Recognition of the UPF0310 protein DMF59_16400 by a minibinder

A phenylalanine on a helix, with arginines to either side of it in the sequence, marked the site studied on the UPF0310 protein DMF59_16400 from Acidobacteriota bacterium. All structures and outcomes described here came from computation, and none was measured by experiment.

Target sequence: MRYWINTVSRDHVQTGVEGGFTQADHGKETRLKRLAKGDRIVFYSPRTDKKFTAIGEVVDDTPYEAETGWRRRMNFLASSEAAIQPLIEQLEFIRDKKSWGFPFRRGFFEIAESDFNTIARAMGTLE

Starting binder, 79 residues: SIADAIAAAREILNGEADADFEFSDELVDLLTDFFEEVGPSEPLLESFPGDDNEEFLRALRRYLRRNERAFERFLRRKA

Predicted complex (target, then binder):
């Protein structure tokens, strides 16, 4: 089981939650191939939000094409939003706290289980 | 690879990175090492510009150019 952050606007997160999927834009579909069934994803909504806005589990092994891009099926877990500011000092993937936003420039990236657990606790989805 | 990350870092410094530029894990690690060495100067590095990266890349290039002598020495050490 691997753990991931996907950086996605609030509106697109909400669309994915309603439809049970995560989507990659055209040209970025290889990101979805890195995911395995059972992997966990936390969704970070940047800019004006600066919050983790959803958390889910990948439920199949195969990306599928949709009208607006490529998708993987997701089981979204019950959660509340969590602002990133109080978590910055606790997150290991944020090494330089003065440039805390820089790791997110990857858009989609793997994190340690400990960082996933920190975020999941803040979102009320503690296993 | 580290060589690919160094080449990408030079693209940013030279103004050759466009809005489609993608940050690899290795490049993020490389530049984070540099930020820890000399310190980032401004909060623009704390947030994401929109989907095109253009504003962020301009700010990052400005930062690297301001520290160009240290950055070139840093890259030579990493090579």
């Amino acid at each position: 089981m691997r753990y991931w952050i996907n950086t996605v606007s609030r509106d697109h997160v909400q669309t994915g939650v309603e439809g049970g999927f995560t989507q990659a834009d055209h040209g970025k579909e290889t990101r979805l191939k890195r995911l395995a069934k059972g992997d966990r994803i936390v969704f970070y909504s940047p800019r004006t939000d600066k919050k983790f806005t959803a958390i889910g589990e990948v439920v199949d092994d195969t990306p599928y094409e949709a009208e607006t891009g490529w998708r993987r099926r997701m089981n979204f877990l019950a959660s509340s939003e969590a602002a990133i500011q109080p978590l910055i000092e606790q997150l290991e993937f944020i090494r330089d706290k003065k440039s805390w936003g820089f790791p997110f420039r990857r858009g989609f990236f793997e994190i340690a289980e400990s960082d996933f657990n920190t975020i999941a606790r803040a979102m009320g989805t503690l296993e | 690879s580290i060589a690919d990350a160094i080449a990408a870092a030079r693209e940013i410094l030279n103004g050759e990175a466009d809005a489609d530029f993608e940050f690899s894990d290795e490049l993020v690690d490389l530049l984070t090492d540099f930020f820890e060495e000399v310190g980032p100067s401004e909060p623009l590095l704390e947030s994401f510009p929109g989907d095109d990266n253009e504003e962020f890349l301009r700010a990052l290039r400005r930062y690297l150019r301001r520290n160009e002598r240290a950055f070139e020495r840093f890259l030579r050490r990493k090579a």

That phenylalanine, target F102, lay against binder F23 from a loop, V28, L31 and F35 from helix 2, and F56 from helix 4. Helix 2 also supplied acids: D25 paired with target R106, and D29, D33 and E36 with target R95. Each mutant was made from, and compared with, the best design so far, called the reference. Edited positions always belong to the binder.

Mutant 1. Once E to V at position 22 and D to F at position 25 were introduced, the predicted interaction weakened greatly. Loop residue E22 had only grazed target K28, and valine made no lasting contact. On helix 2, F25 lay against target R106 but could not replace the salt bridge of D25, and the binder shifted on the target. The lost charge pair was a plausible cause, though neither edit was tested alone. The starting design remained the reference.

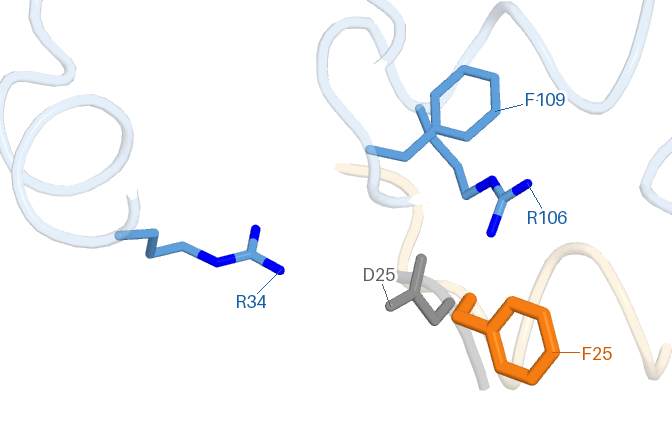
D to F at position 25, with the old side chain gray, the new one orange, and target R34, R106 and F109 blue. Each close-up shows one of several predicted models, with close polar atoms joined by dashes; the text follows the consensus of the predictions, so the two can differ.

Mutant 2. E to R at position 22 and F to A at position 35 were tried; modelled binding dropped steeply, and both were discarded. R22 found no stable partner. F35 had rested against target S99 and F102, whereas alanine only brushed target D96. Removing an aromatic ring from beside F102 probably cost more than losing the marginal contact at position 22.

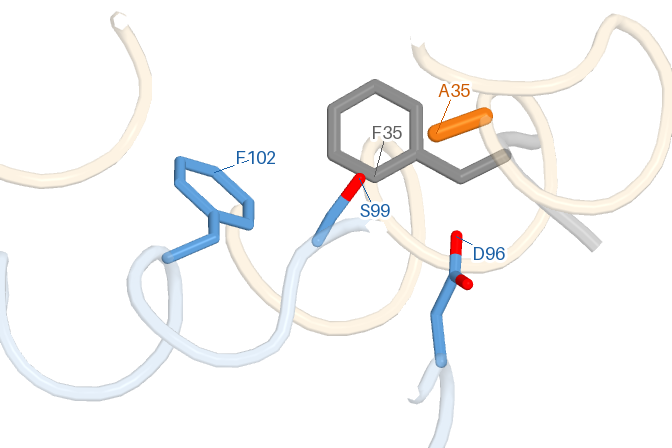
F to A at position 35, with target D96, S99 and F102.

Mutant 3. E to M at position 36 and L to I at position 45: a better binder, by prediction. On helix 2, methionine gave up a salt bridge to target R95 but lay along both R95 and D96. On helix 3, residue 45 traded faint contacts with target S99 and F102 for one with K98, while binder V28 gained contact with target P103. A neutral chain may have suited the neighborhood of acidic D96 better than glutamate, but the credit could not be divided. Both edits entered the reference.

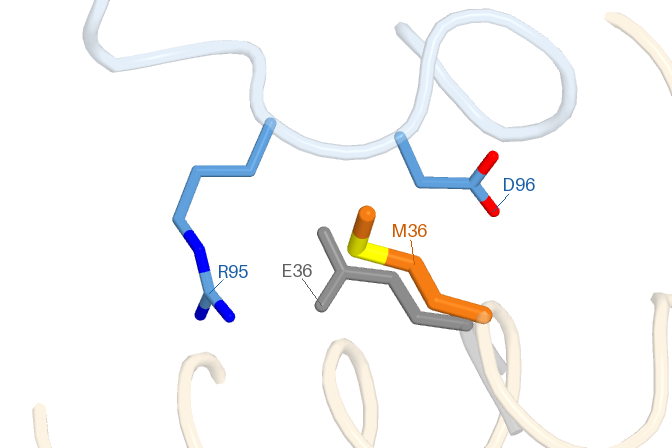
E to M at position 36, with target R95 and D96.

Mutant 4. The variant with F to I at position 23 and T to N at position 32 looked, in the model, like a far worse binder than the reference and was dropped. F23 had fitted against target F102, R105 and R106, and T32 against R95. The mutant could not be placed reliably, so its contacts were unknown. Isoleucine lacks a flat ring and asparagine lacks threonine's methyl group; either loss could have mattered.

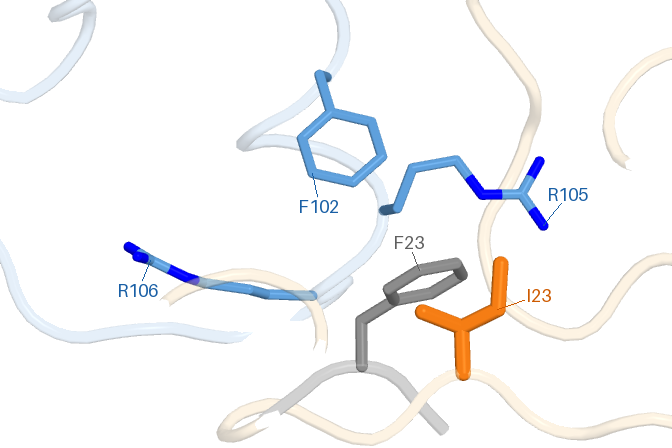
F to I at position 23, with target F102, R105 and R106.

Mutant 5. When E to D at position 42 and N to Q at position 53 were introduced, the computed verdict was essentially no change, and the reference stood. Neither acid at position 42, on helix 3, engaged the target. On helix 4, the longer amide preserved the hydrogen bond to target R105. The backbone of binder G50 also bonded to R105, without evident benefit.

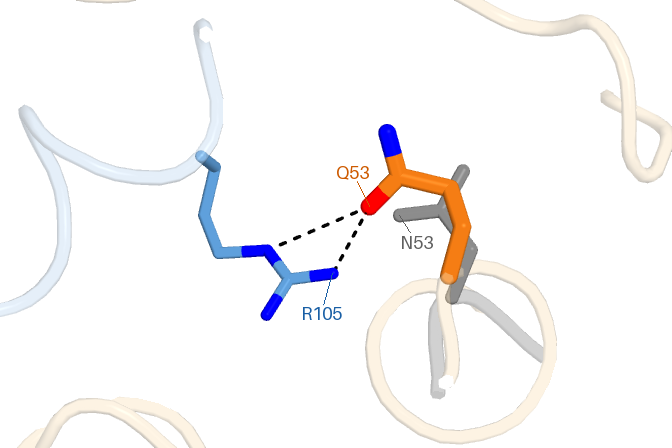
N to Q at position 53, with target R105.

Mutant 6. M to P at position 36 and S to A at position 47 yielded a binder expected to grip the target less firmly, and neither was kept. Proline lost methionine's contact with target R95 and scarcely reached D96. Residue 47, on helix 3, went from skimming target K50 and W100 to skimming G101. New contacts, including a backbone hydrogen bond between binder I45 and target G101, did not compensate. Proline, lacking a backbone NH, may also have disturbed helix 2.

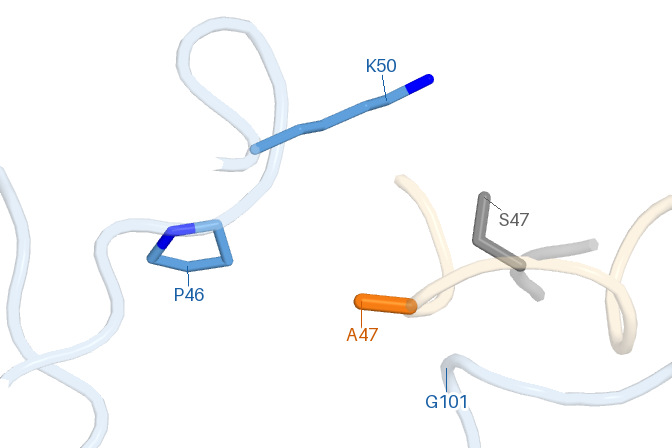
S to A at position 47, with target P46, K50 and G101.

Mutant 7. Once D to S at position 29 and L to F at position 44 were introduced, the predicted interaction persisted much as before, so the reference stayed. Serine replaced the salt bridge to target R95 with a hydrogen bond, suggesting that a neutral polar group could serve here. On helix 3, L44 had only grazed target S99, and the new ring found no lasting contact.

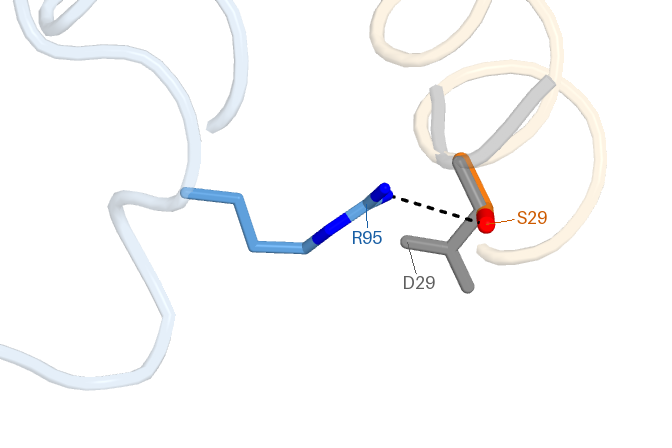
D to S at position 29, with target R95.

Mutant 8. P to Q at position 40 and E to F at position 46 were tried; modelled binding held steady, and neither was adopted. Loop residue 40 lost its contact with target K98, while residue 46, on helix 3, moved from target W100 to S99. Either these contacts contributed little or their changes offset each other.

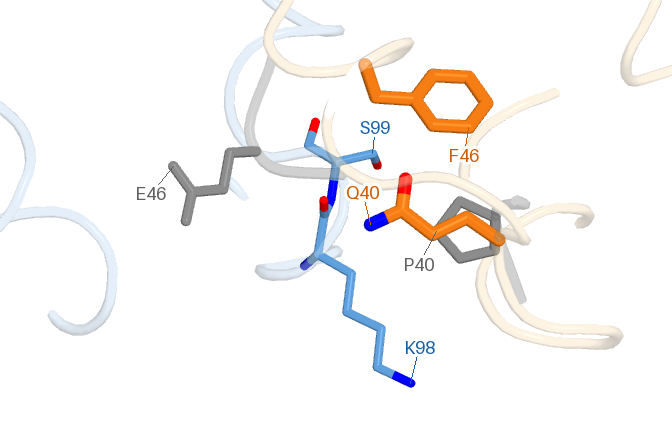
P to Q at position 40 and E to F at position 46, with target K98 and S99 and the old binder laid onto the new pose.

Mutant 9. V to D at position 28 and F to R at position 35: a far worse binder by prediction, and not retained. V28 had nestled against target F102, P103 and R106, and F35 against F102. No dependable arrangement of the complex emerged. Burying charged groups costs them their hydration, which probably made these replacements poor neighbors for the target's ring.

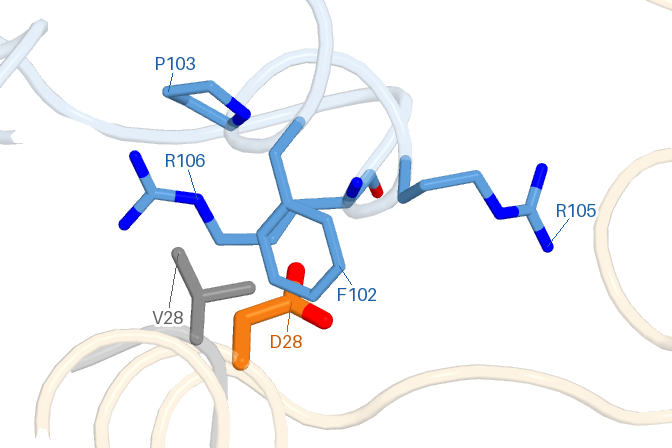
V to D at position 28, with target F102, P103, R105 and R106.

Mutant 10. The variant with S to D at position 24 and F to W at position 56 looked like a worse binder in the model and was set aside. Loop residue 24 brushed target R106 in either form. Tryptophan kept the contacts of F56 with target F102 and R105, while binder I45 gained target S99 and binder V28 lost target P103. The larger ring may have fitted less well, but the contacts gave no clear explanation.

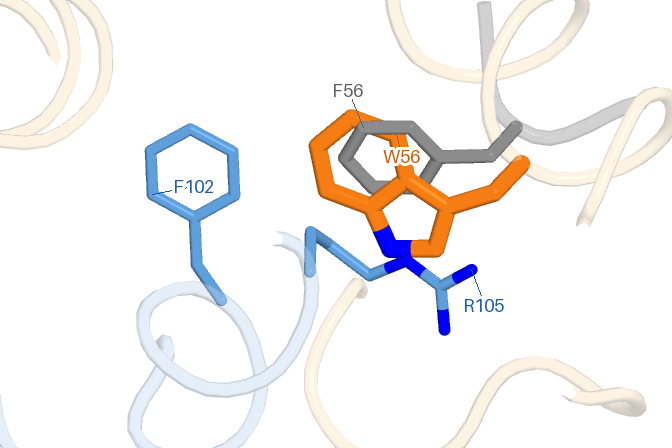
F to W at position 56, with target F102 and R105.

Mutant 11. When D to E at position 29 was introduced alone, the computed verdict was no appreciable change. The salt bridge to target R95 survived the extra methylene, presumably because both side chains could flex. The reference kept its aspartate.

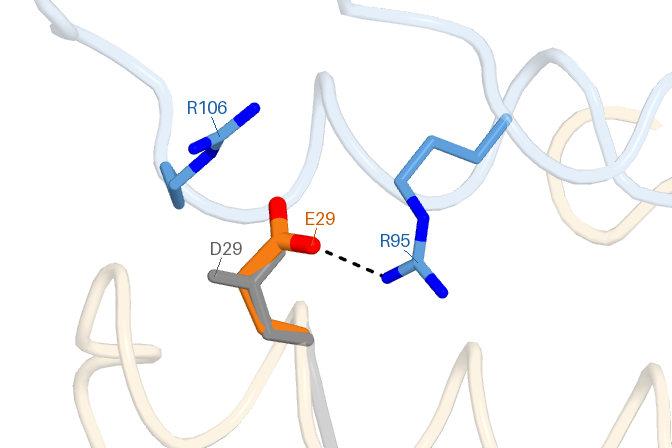
D to E at position 29, with target R95 and R106.

Mutant 12. F to W at position 35 and E to R at position 46 yielded a binder predicted to hold the target less firmly; both were rejected. Tryptophan still met target F102 and added hydrogen bonds to D96 and S99. However, residue 46 lost target W100, and binder V28 and M36 lost target P103 and R95, respectively. The bulkier ring may have unsettled helix 2, or arginine may have been unwelcome near so basic a site.

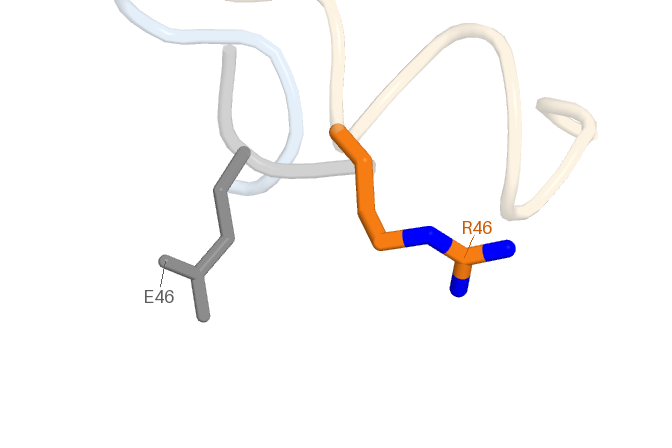
E to R at position 46, with the old binder laid onto the new pose and no target residue close enough to draw.

Mutant 13. Once S to D at position 24 was introduced alone, the predicted interaction remained about the same, and the reference was unchanged. The light contact with target R106 persisted, and binder V28 lost target P103 at no apparent cost. This pointed to the tryptophan at position 56 as the likely liability in mutant 10.

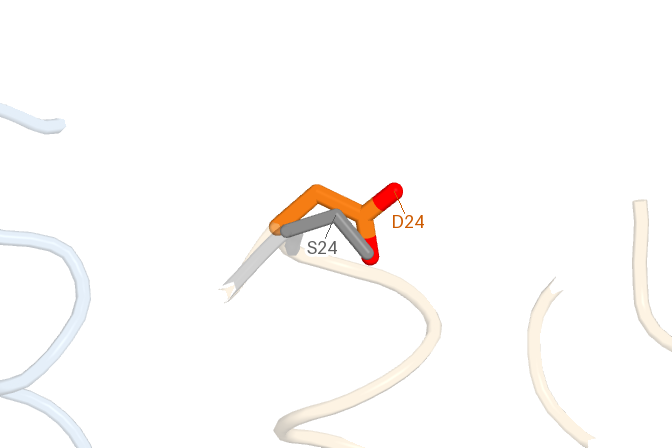
S to D at position 24, with no target residue close enough to draw.

Mutant 14. D to E at position 29 and F to K at position 35 were tried; modelled binding fell, and the pair was dropped. E29 again paired with target R95. Lysine left target F102 for a salt bridge with D96, and helix 3 gained contacts with target P46, W100 and F104. Since the edit at position 29 had been neutral alone, lysine was the probable cause: a new charge pair apparently could not replace the ring.

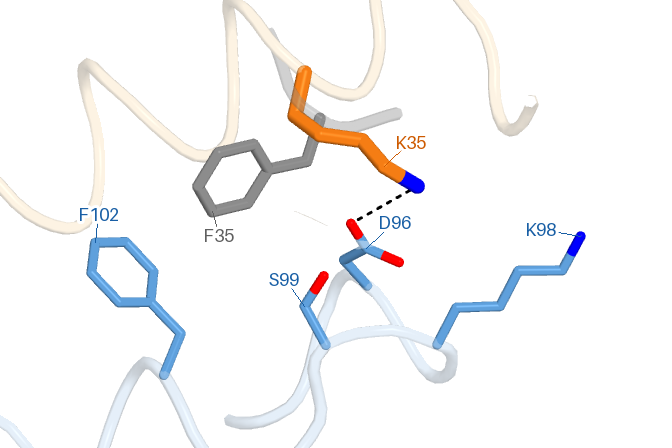
F to K at position 35, with target D96, K98, S99 and F102.

Mutant 15. F to Q at position 35 and I to Q at position 45: a worse binder, as computed, and not carried forward. Q35 lost target F102 and only skimmed D96, while Q45 stayed at the fringe of target K98 and S99. Binder L44 came against F102 but apparently did not make up for the missing phenylalanine.

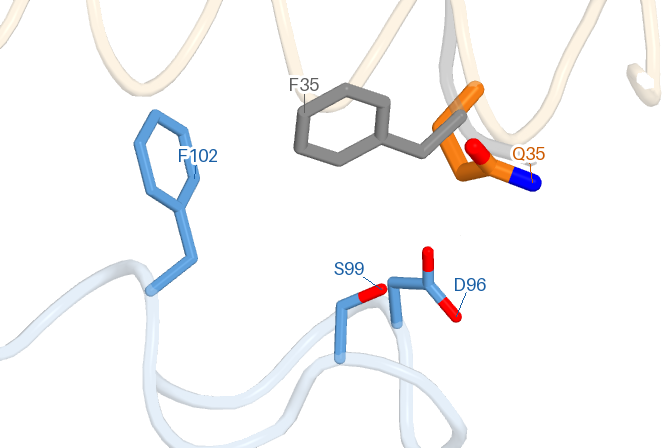
F to Q at position 35, with target D96, S99 and F102.

Mutant 16. The variant with F to L at position 35 and D to N at position 51 looked weaker than the reference in the prediction and was discarded. Leucine, though hydrophobic, made only glancing contact with target D96, S99 and F102. Loop residue D51 had lain against target R47 in a salt bridge, and the neutral amide lost that contact entirely. Either loss could have explained the decline.

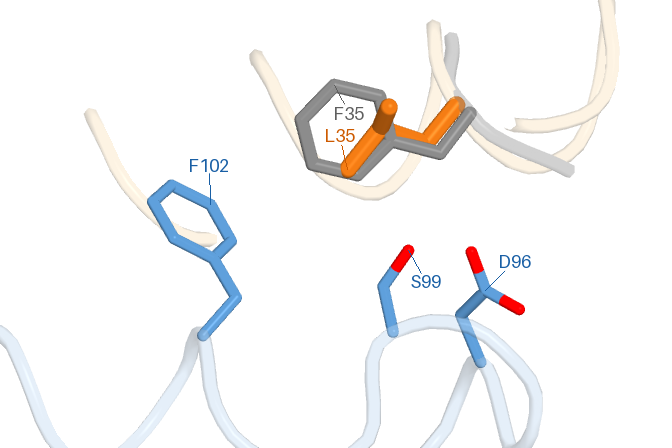
F to L at position 35, with target D96, S99 and F102.

Mutant 17. When F to V at position 48 and F to N at position 56 were introduced, the computed verdict was severe impairment, and the reference stood. Both rings, from helices 3 and 4, had pressed against target F102, and F56 against R105 as well. Their smaller replacements merely brushed R105, probably leaving F102 poorly covered.

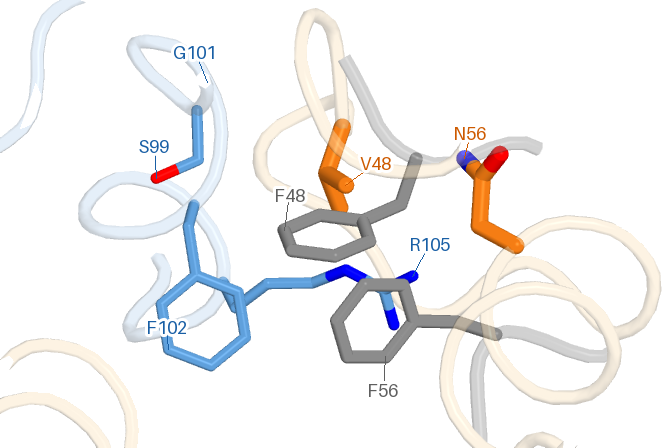
F to V at position 48 and F to N at position 56, with target S99, G101, F102 and R105.

Mutant 18. P to H at position 49 yielded a binder predicted to grip the target more firmly, and the edit was kept. Proline, at the end of helix 3, had made no stable contact. Histidine settled against target K50 and W100 and formed a backbone-to-backbone hydrogen bond with target R47. The backbones of binder F48 and G50 bonded to target R105, although binder V28 and M36 lost target P103 and R95. The gain plausibly came from both the new ring and a backbone freed of proline's constraints.

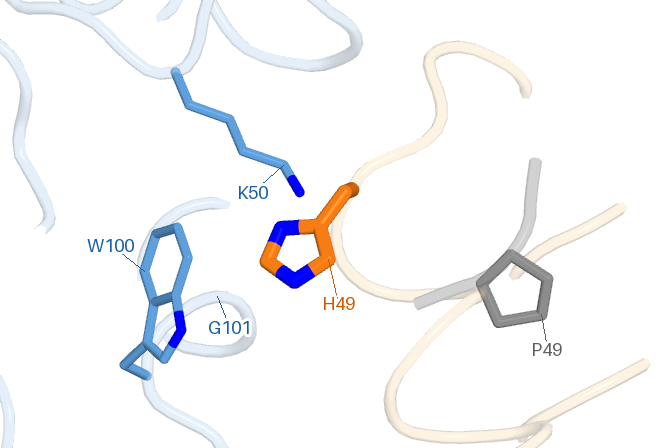
P to H at position 49, with target K50, W100 and G101 and the old binder laid onto the new pose.

The best design overall was mutant 18, which carried E to M at position 36, L to I at position 45 and P to H at position 49. It was predicted to bind far better than the starting design, with a confidently modelled interface.

Final binder: SIADAIAAAREILNGEADADFEFSDELVDLLTDFFMEVGPSEPLIESFHGDDNEEFLRALRRYLRRNERAFERFLRRKA

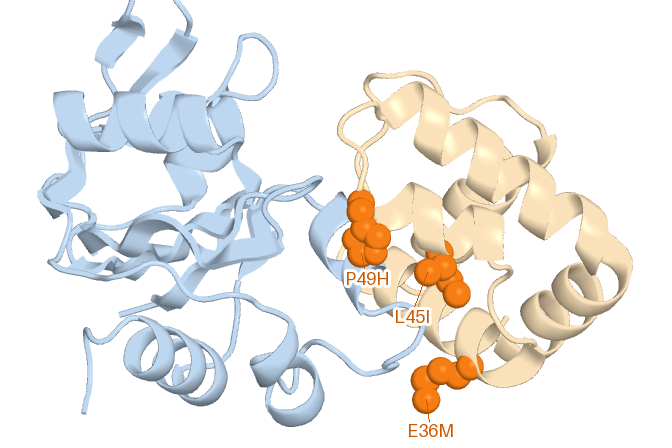
The whole final complex, with the target pale blue, the binder pale orange and the side chains that differ from the start as orange spheres.

The predictions favored, above all, a nonpolar enclosure for target F102, built from binder F23, V28, L31, F35, F48 and F56. Every mutant that altered this set fared worse, although each carried a second edit and L31 was never varied. At positions 35 and 56, even tryptophan featured only in poorer designs.

Around this core, the favored design met the target's arginines with acids and hydrogen-bonding groups: binder D25 for R106, D29 and D33 for R95, D51 for R47, and N53 for R105. Position 29 tolerated glutamate or serine, and position 53 glutamine. Histidine was favored at position 49, as was methionine at 36 together with isoleucine at 45. The predictions argued against shrinking, enlarging or charging the core side chains and, less certainly, against removing the acids at positions 25 and 51 or placing proline at position 36.